# Designing a minibinder against a DUF2846 protein

The target is a DUF2846 domain-containing protein from Myxococcia, and the sequence used may be just one domain of it. The site combines the strand residues Cys51 and Phe52 with nearby loops, notably Gln65 to Ala73 and Cys96 to Gly98.

Target sequence: MSLAACRIAPVLTAAAVAGCFTTVPREPDWATRYAGPNPVALINATSLPICFVYLWPGDQSSVGQDWLEPNEAISPGMRRDFSLQPGSWGLRVVTCNGGVLLHQPGLDLGGPRELFLTDGTIPVLPPMEGYQRLEFRLGATAAAAP

Starting binder, 93 residues: NKLEEKQTKEKVDEFEKLHKEFKDGKISKDELIKEFQKTANEFKEIIKDNPKANIFLAFLYKIIMRAKHDKFDKAEKVIKFVKESLDEFYKNQ

The binder meets this site mainly through helices 3 and 4. All structures and outcomes here are model predictions, and none has been checked by experiment. Each variant is built on the best design so far and compared with it.

## Helix 3 and the target's Cys96 loop

The first variant is Tyr61Phe/Lys62Arg, and predicted affinity falls sharply. No reliable binding mode is found. Originally, the binder's Tyr61 rests against target Cys96 and Asn97, while its Lys62 hydrogen-bonds to the backbone of target Cys51, Glu69, Pro70 and Glu72. Arginine keeps the charge, but its broad, flat tip may not fit where lysine's compact amine does. The loss of the tyrosine hydroxyl could also contribute.

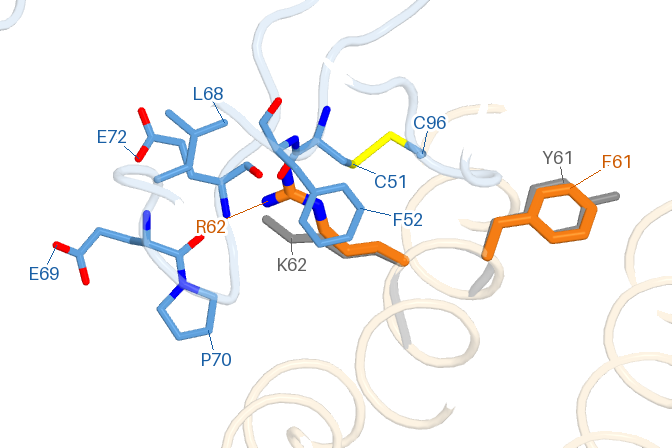
Tyr61Phe/Lys62Arg is laid onto the earlier pose near target Cys51, Pro70 and Cys96, with old side chains gray, new ones orange and target residues blue. These views use one predicted model apiece and draw its polar contacts as dashes; only those that persist from model to model count as bonds in the text.

With Tyr61Asn/Ile63Ala, predicted affinity rises. The binder's Asn61 keeps the tyrosine's contacts with target Cys96 and Asn97 and adds a hydrogen bond to Asn97. Position 63 has no stable contact before or after. Pairing one amide with another is the likelier source of the gain, though the changes are not tested separately. Both are carried forward.

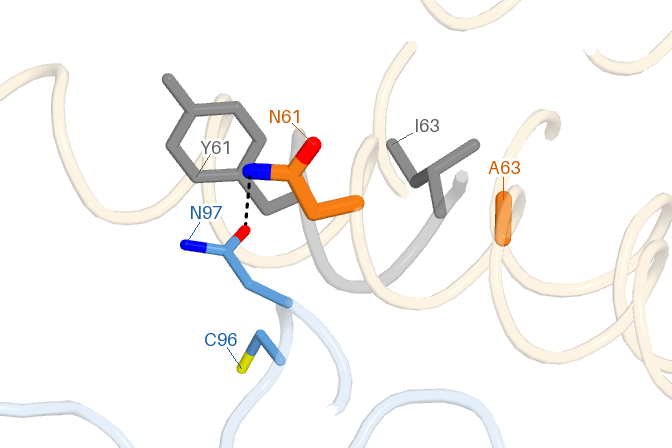
Tyr61Asn/Ile63Ala is shown with target Cys96 and Asn97.

## Around the target's Pro70 and Asn71

Val78Met/Phe81Gln brings a steep fall in predicted affinity and leaves the binder's placement uncertain. On helix 4, Val78 normally lies against target Pro70, and Phe81 against target Asn71. A compact branched side chain and a rigid ring both give way to flexible chains, which may cover this loop less well.

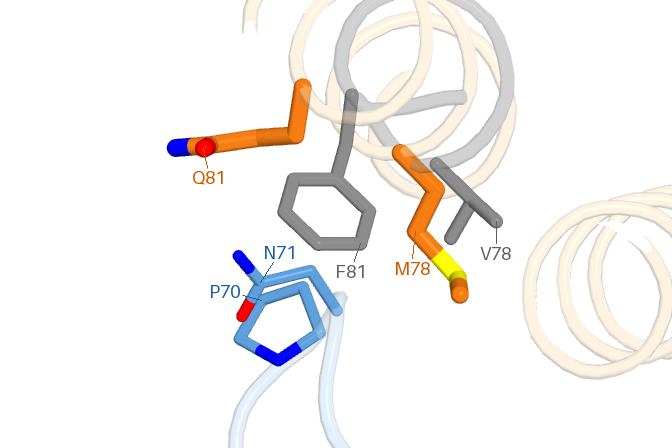
Val78Met/Phe81Gln appears beside target Pro70 and Asn71.

For Lys62Phe/Val78Thr, predicted affinity also falls a long way, with no dependable pose. Phenylalanine cannot donate the hydrogen bonds that Lys62 makes to the target backbone. Threonine preserves valine's shape but brings a hydroxyl toward the nonpolar ring of target Pro70. Either could be costly.

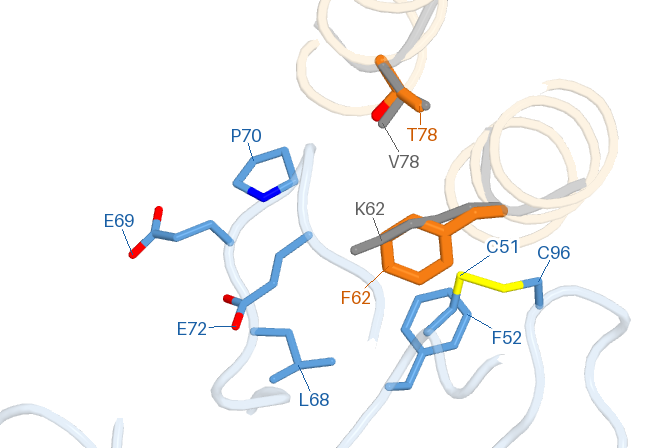
Lys62Phe/Val78Thr is overlaid on the earlier pose near target Cys51, Phe52 and Pro70.

## Helix 3, from Pro49 to Phe52 and Asp66 of the target

Asn61Tyr/Met65Phe lowers predicted affinity. Restoring tyrosine removes the hydrogen bond to target Asn97, although a backbone hydrogen bond between binder Lys62 and target Cys96, present at the start, returns. The binder's Met65 touches target Phe52, Asn97 and Gly98, whereas Phe65 misses Asn97. Both changes thus reduce the hold on Asn97, which plausibly explains the fall.

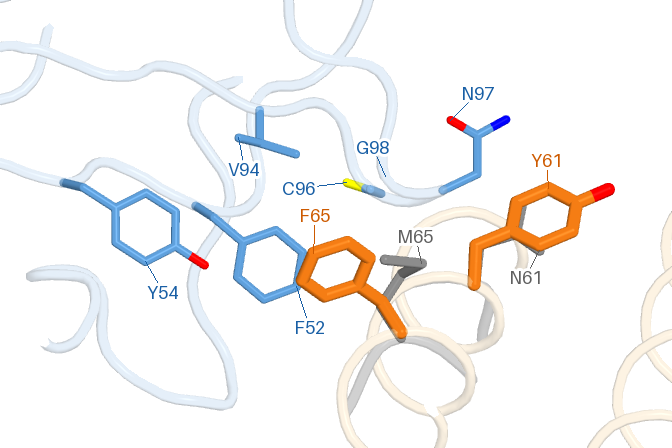
Asn61Tyr/Met65Phe is shown with target Phe52, Cys96, Asn97 and Gly98.

Next comes Phe59His/Lys62Tyr, for which predicted affinity falls heavily and no convincing complex forms. The binder's Phe59 ordinarily covers target Asn71, Glu72 and Ala73, and histidine offers a smaller, more polar ring. Tyrosine at 62 has a hydroxyl, but probably cannot replace a charged amine among backbone groups.

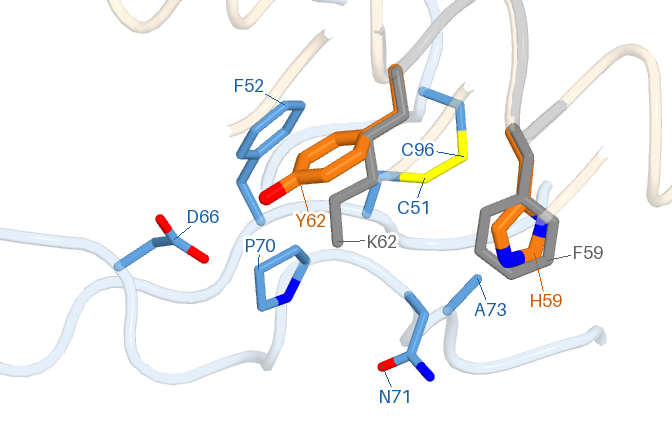
Phe59His/Lys62Tyr is superimposed on the earlier pose beside target Cys51, Pro70, Asn71 and Ala73.

Under Ile55Ser/Ala58Tyr, predicted affinity falls. The binder's Ile55 only grazes target Ser75, and serine makes no lasting contact. Ala58 sits against target Pro49 and Cys96, but tyrosine keeps only Pro49, and binder Asn61 stops packing against target Asn97. The ring may be too large for the space beside Cys96.

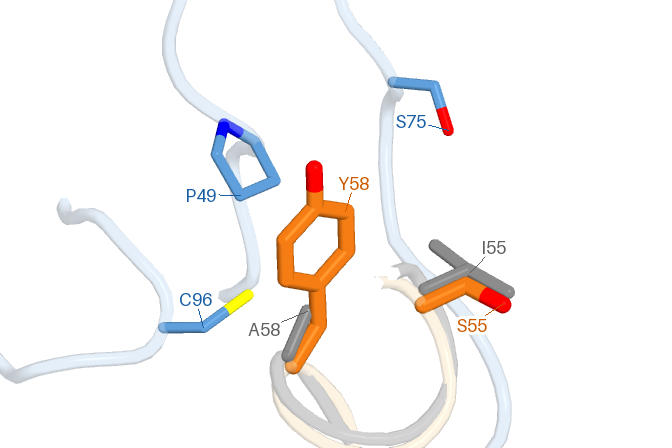
Ile55Ser/Ala58Tyr is drawn with target Pro49, Ser75 and Cys96.

Ile33Val/Arg66Tyr produces a large rise in predicted affinity. The binder's Arg66 lies against target Phe52 and forms a salt bridge with target Asp66. Tyrosine gives up that bridge, keeps Phe52 and reaches target Pro70. Binder Lys74 also gains contact with Pro70, while binder Ala58 loses Pro49.

Aromatic rings pack well against phenylalanine and proline, and burying those surfaces may be worth more than a salt bridge that competes with water. Position 33, on helix 2, has no stable target contact in either form, so Tyr66 is the probable cause, though it is not isolated. Both changes join Asn61 and Ala63 in the best design so far.

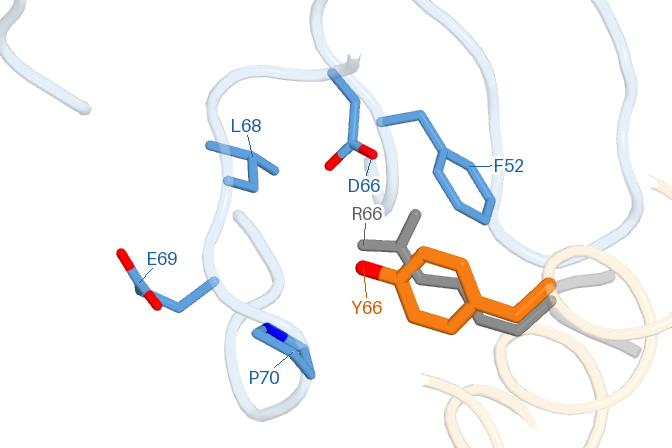
Arg66Tyr is shown with target Phe52, Asp66 and Pro70.

With Lys62Glu/Tyr66Trp, predicted affinity falls drastically, and the binder cannot be placed with confidence. Backbone carbonyl oxygens favor a positive hydrogen-bond donor such as lysine, and glutamate offers the opposite. Tryptophan might also crowd target Phe52 and Pro70, but this pairing cannot show whether it would be tolerated alone.

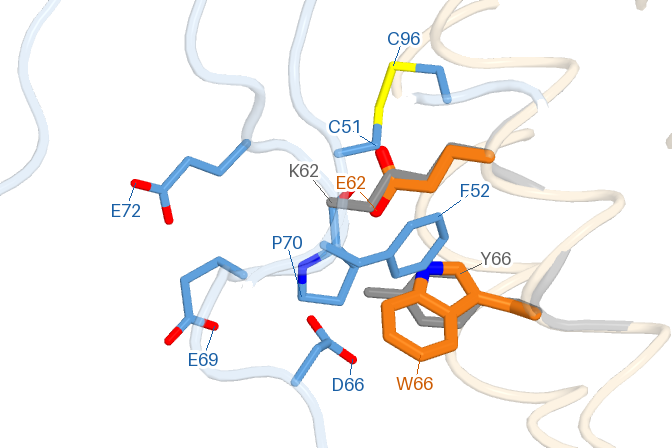
Lys62Glu/Tyr66Trp is laid over the earlier pose near target Cys51, Phe52, Pro70 and Glu72.

Phe59Tyr/Tyr66Lys sends predicted affinity far down, again without a reliable pose. Position 59 gains only a hydroxyl near target Asn71 to Ala73, while position 66 loses the ring that spans target Phe52 and Pro70. Positive charge alone is an unlikely explanation, since the designs with Arg66 could dock.

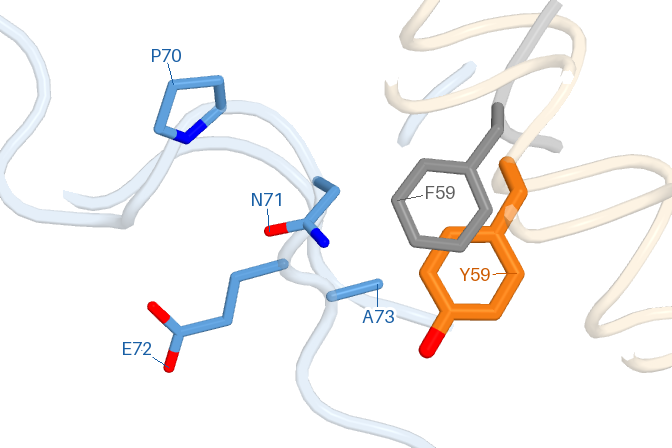
Phe59Tyr appears with target Pro70, Asn71, Glu72 and Ala73.

## The center of the interface and its rim

Met65Gln/Lys74Tyr leaves predicted affinity about level. The binder's Gln65 keeps methionine's contacts with target Phe52, Asn97 and Gly98 and adds a hydrogen bond to the Asn97 backbone. Tyr74 touches target Pro70 as lysine did. The new bond may merely repay the cost of taking an amide out of water, and neither change is kept.

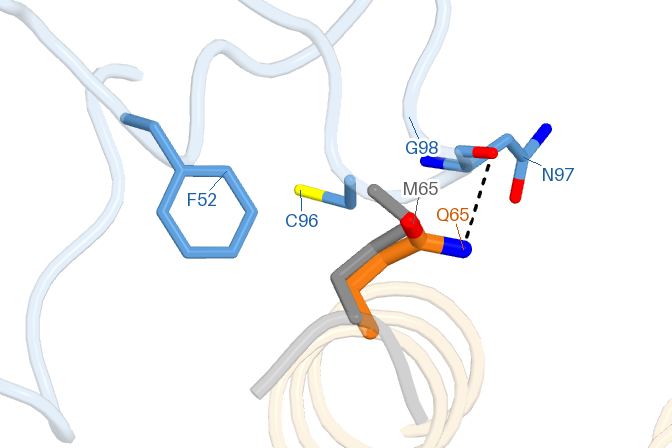
Met65Gln is shown beside target Phe52, Asn97 and Gly98.

In Lys62Tyr/Lys71Trp, predicted affinity falls steeply and the pose becomes uncertain. The binder loses both the amine that bonds to the target backbone and the loop lysine that forms a salt bridge with target Glu27. Because the earlier replacements of Lys62 also accompany large falls, that position is the stronger suspect.

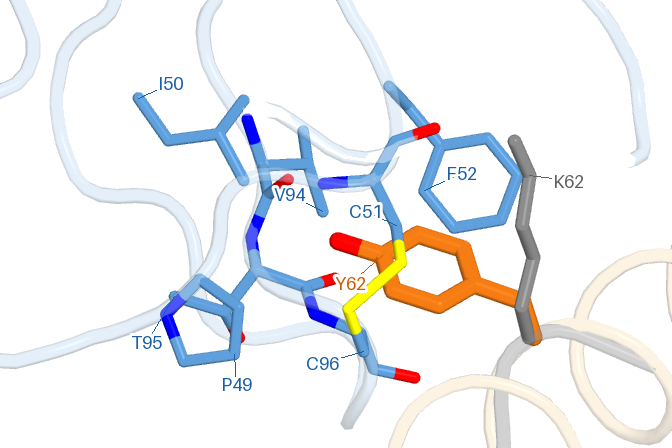
Lys62Tyr is placed on the earlier pose near target Cys51, Phe52 and Cys96.

After Lys71Ile/Phe81Tyr, predicted affinity is essentially unchanged. The binder's Ile71 loses the salt bridge to target Glu27 and finds no stable substitute, while Tyr81 rests on target Asn71 as phenylalanine did. Unless the two effects cancel, the bridge contributes little and position 81 has room for a hydroxyl. The variant is not carried forward.

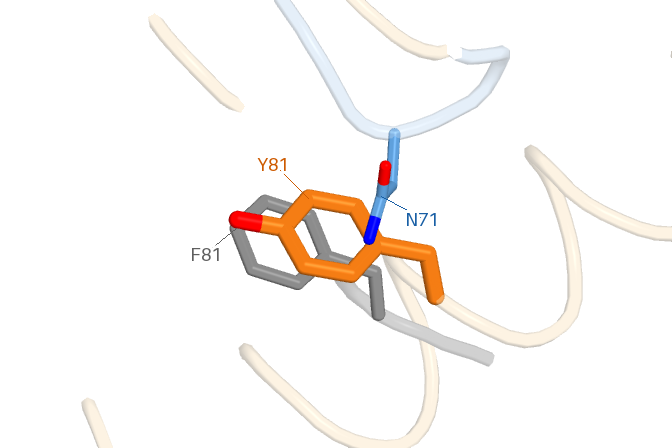
Phe81Tyr is drawn against target Asn71.

Predicted affinity falls sharply with Phe59Met/Phe81Leu, and no trustworthy pose emerges. Both binder phenylalanines contact target Asn71, with Phe59 extending over Glu72 and Ala73. The replacements are still hydrophobic, which suggests that this loop needs the flat face of at least one ring.

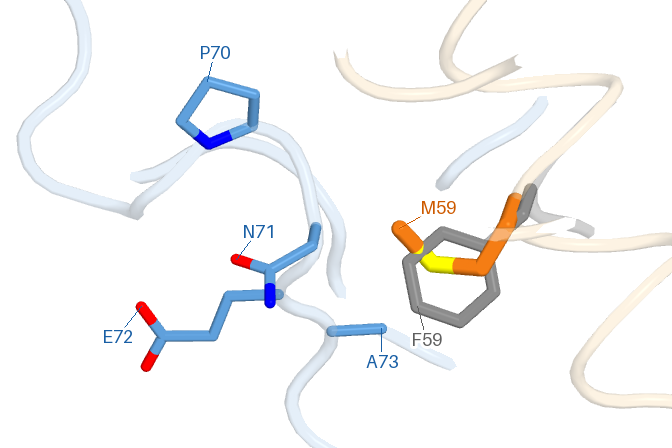
Phe59Met is shown with target Pro70, Asn71, Glu72 and Ala73.

Lys62Ser/Lys77Phe causes a large fall in predicted affinity. The binder adopts a different pose, in which Ser62 hydrogen-bonds to the backbone of target Pro76, and Phe77 lies against target Met78 and Arg79. Both lysines previously touched target Pro70. Serine is probably too short to reach lysine's backbone partners, and the new contacts evidently do not make up for the old arrangement.

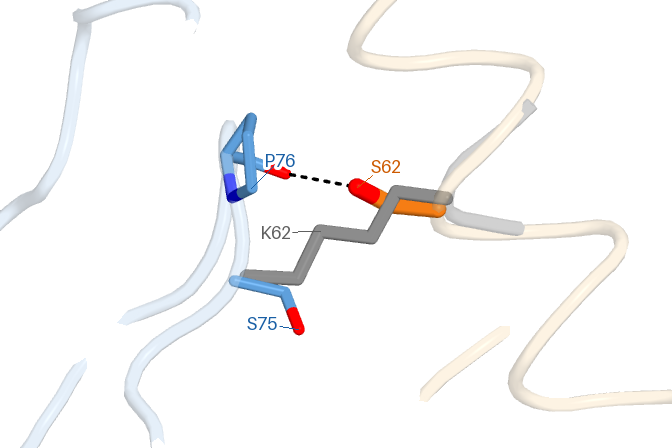
Lys62Ser is shown near target Ser75 and Pro76, with the old binder laid onto the new pose.

With Ile55Thr/Ala58Val, predicted affinity holds roughly steady, and neither change is kept. The binder's Val58 retains target Cys96 and adds Pro49. Thr55 loses the marginal contact with target Ser75, and binder Asn61 loses its packing on Asn97. Those same losses occur with Ile55Ser/Ala58Tyr, so the earlier fall more likely reflects tyrosine's bulk and its missing Cys96 contact.

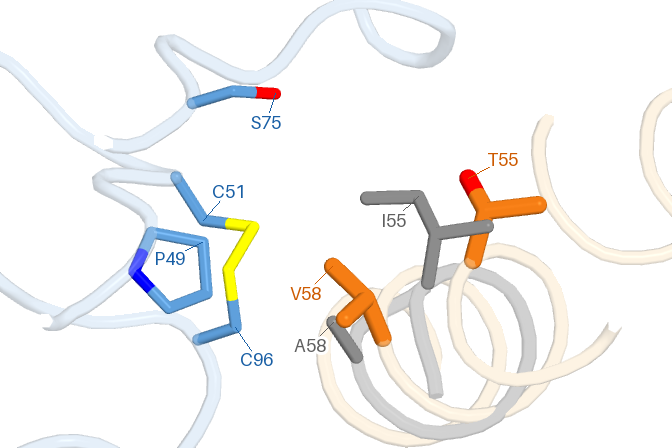
Ile55Thr/Ala58Val appears with target Pro49, Ser75 and Cys96.

For Tyr66Lys/Lys71Leu, predicted affinity falls a long way, leaving no credible binding mode. The binder gives up its ring over target Phe52 and Pro70 and its salt bridge to target Glu27. Since the Ile71 variant tolerates losing that bridge, and both Lys66 variants fare badly, position 66 is probably responsible.

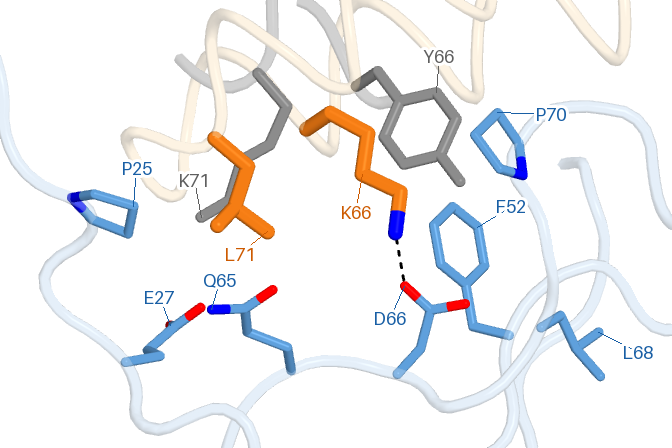
Tyr66Lys/Lys71Leu is shown with target Glu27, Phe52, Asp66 and Pro70.

## The whole interface

The best design overall carries Ile33Val/Tyr61Asn/Ile63Ala/Arg66Tyr. Its predicted affinity is far above that of the start, and its interface is modelled with confidence.

Final binder: NKLEEKQTKEKVDEFEKLHKEFKDGKISKDELVKEFQKTANEFKEIIKDNPKANIFLAFLNKAIMYAKHDKFDKAEKVIKFVKESLDEFYKNQ

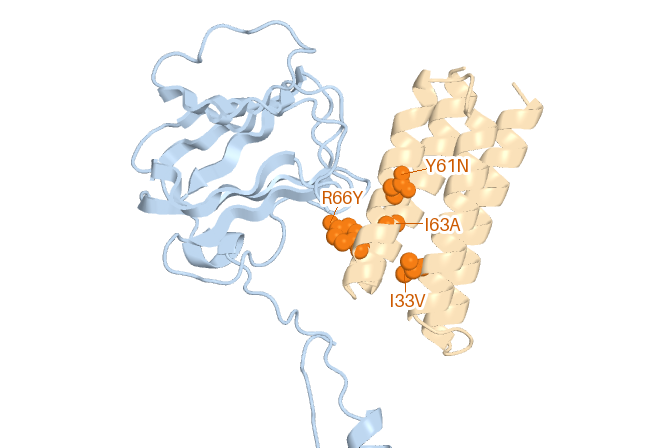
The final complex has the target in pale blue, the binder in pale orange and the changed side chains as orange spheres.

Because the changes come in pairs, the roles of single positions are inferred. The predictions favor lysine at binder position 62, hydrogen-bonded to the target backbone at Cys51, Glu69, Pro70 and Glu72. Every variant replacing it, even with arginine, shows a large fall in predicted affinity.

Around this anchor, the predictions favor Tyr66 across target Phe52 and Pro70, and Asn61 bonded to target Asn97. They also support keeping Phe59 over target Asn71 to Ala73, Val78 against target Pro70, and phenylalanine or tyrosine at 81 against target Asn71. Position 58 appears to suit a small side chain, alanine or valine, and position 65 a flexible one, methionine or glutamine. Binder positions 55, 71 and 74 seem more forgiving.

The changes to avoid, on these predictions, are replacing Lys62, putting lysine at 66, placing bulky rings at 58 or 65, and stripping the rings from 59 and 81. The modelled target appears to reward backbone hydrogen bonds and well-fitted rings more than salt bridges to its acidic side chains.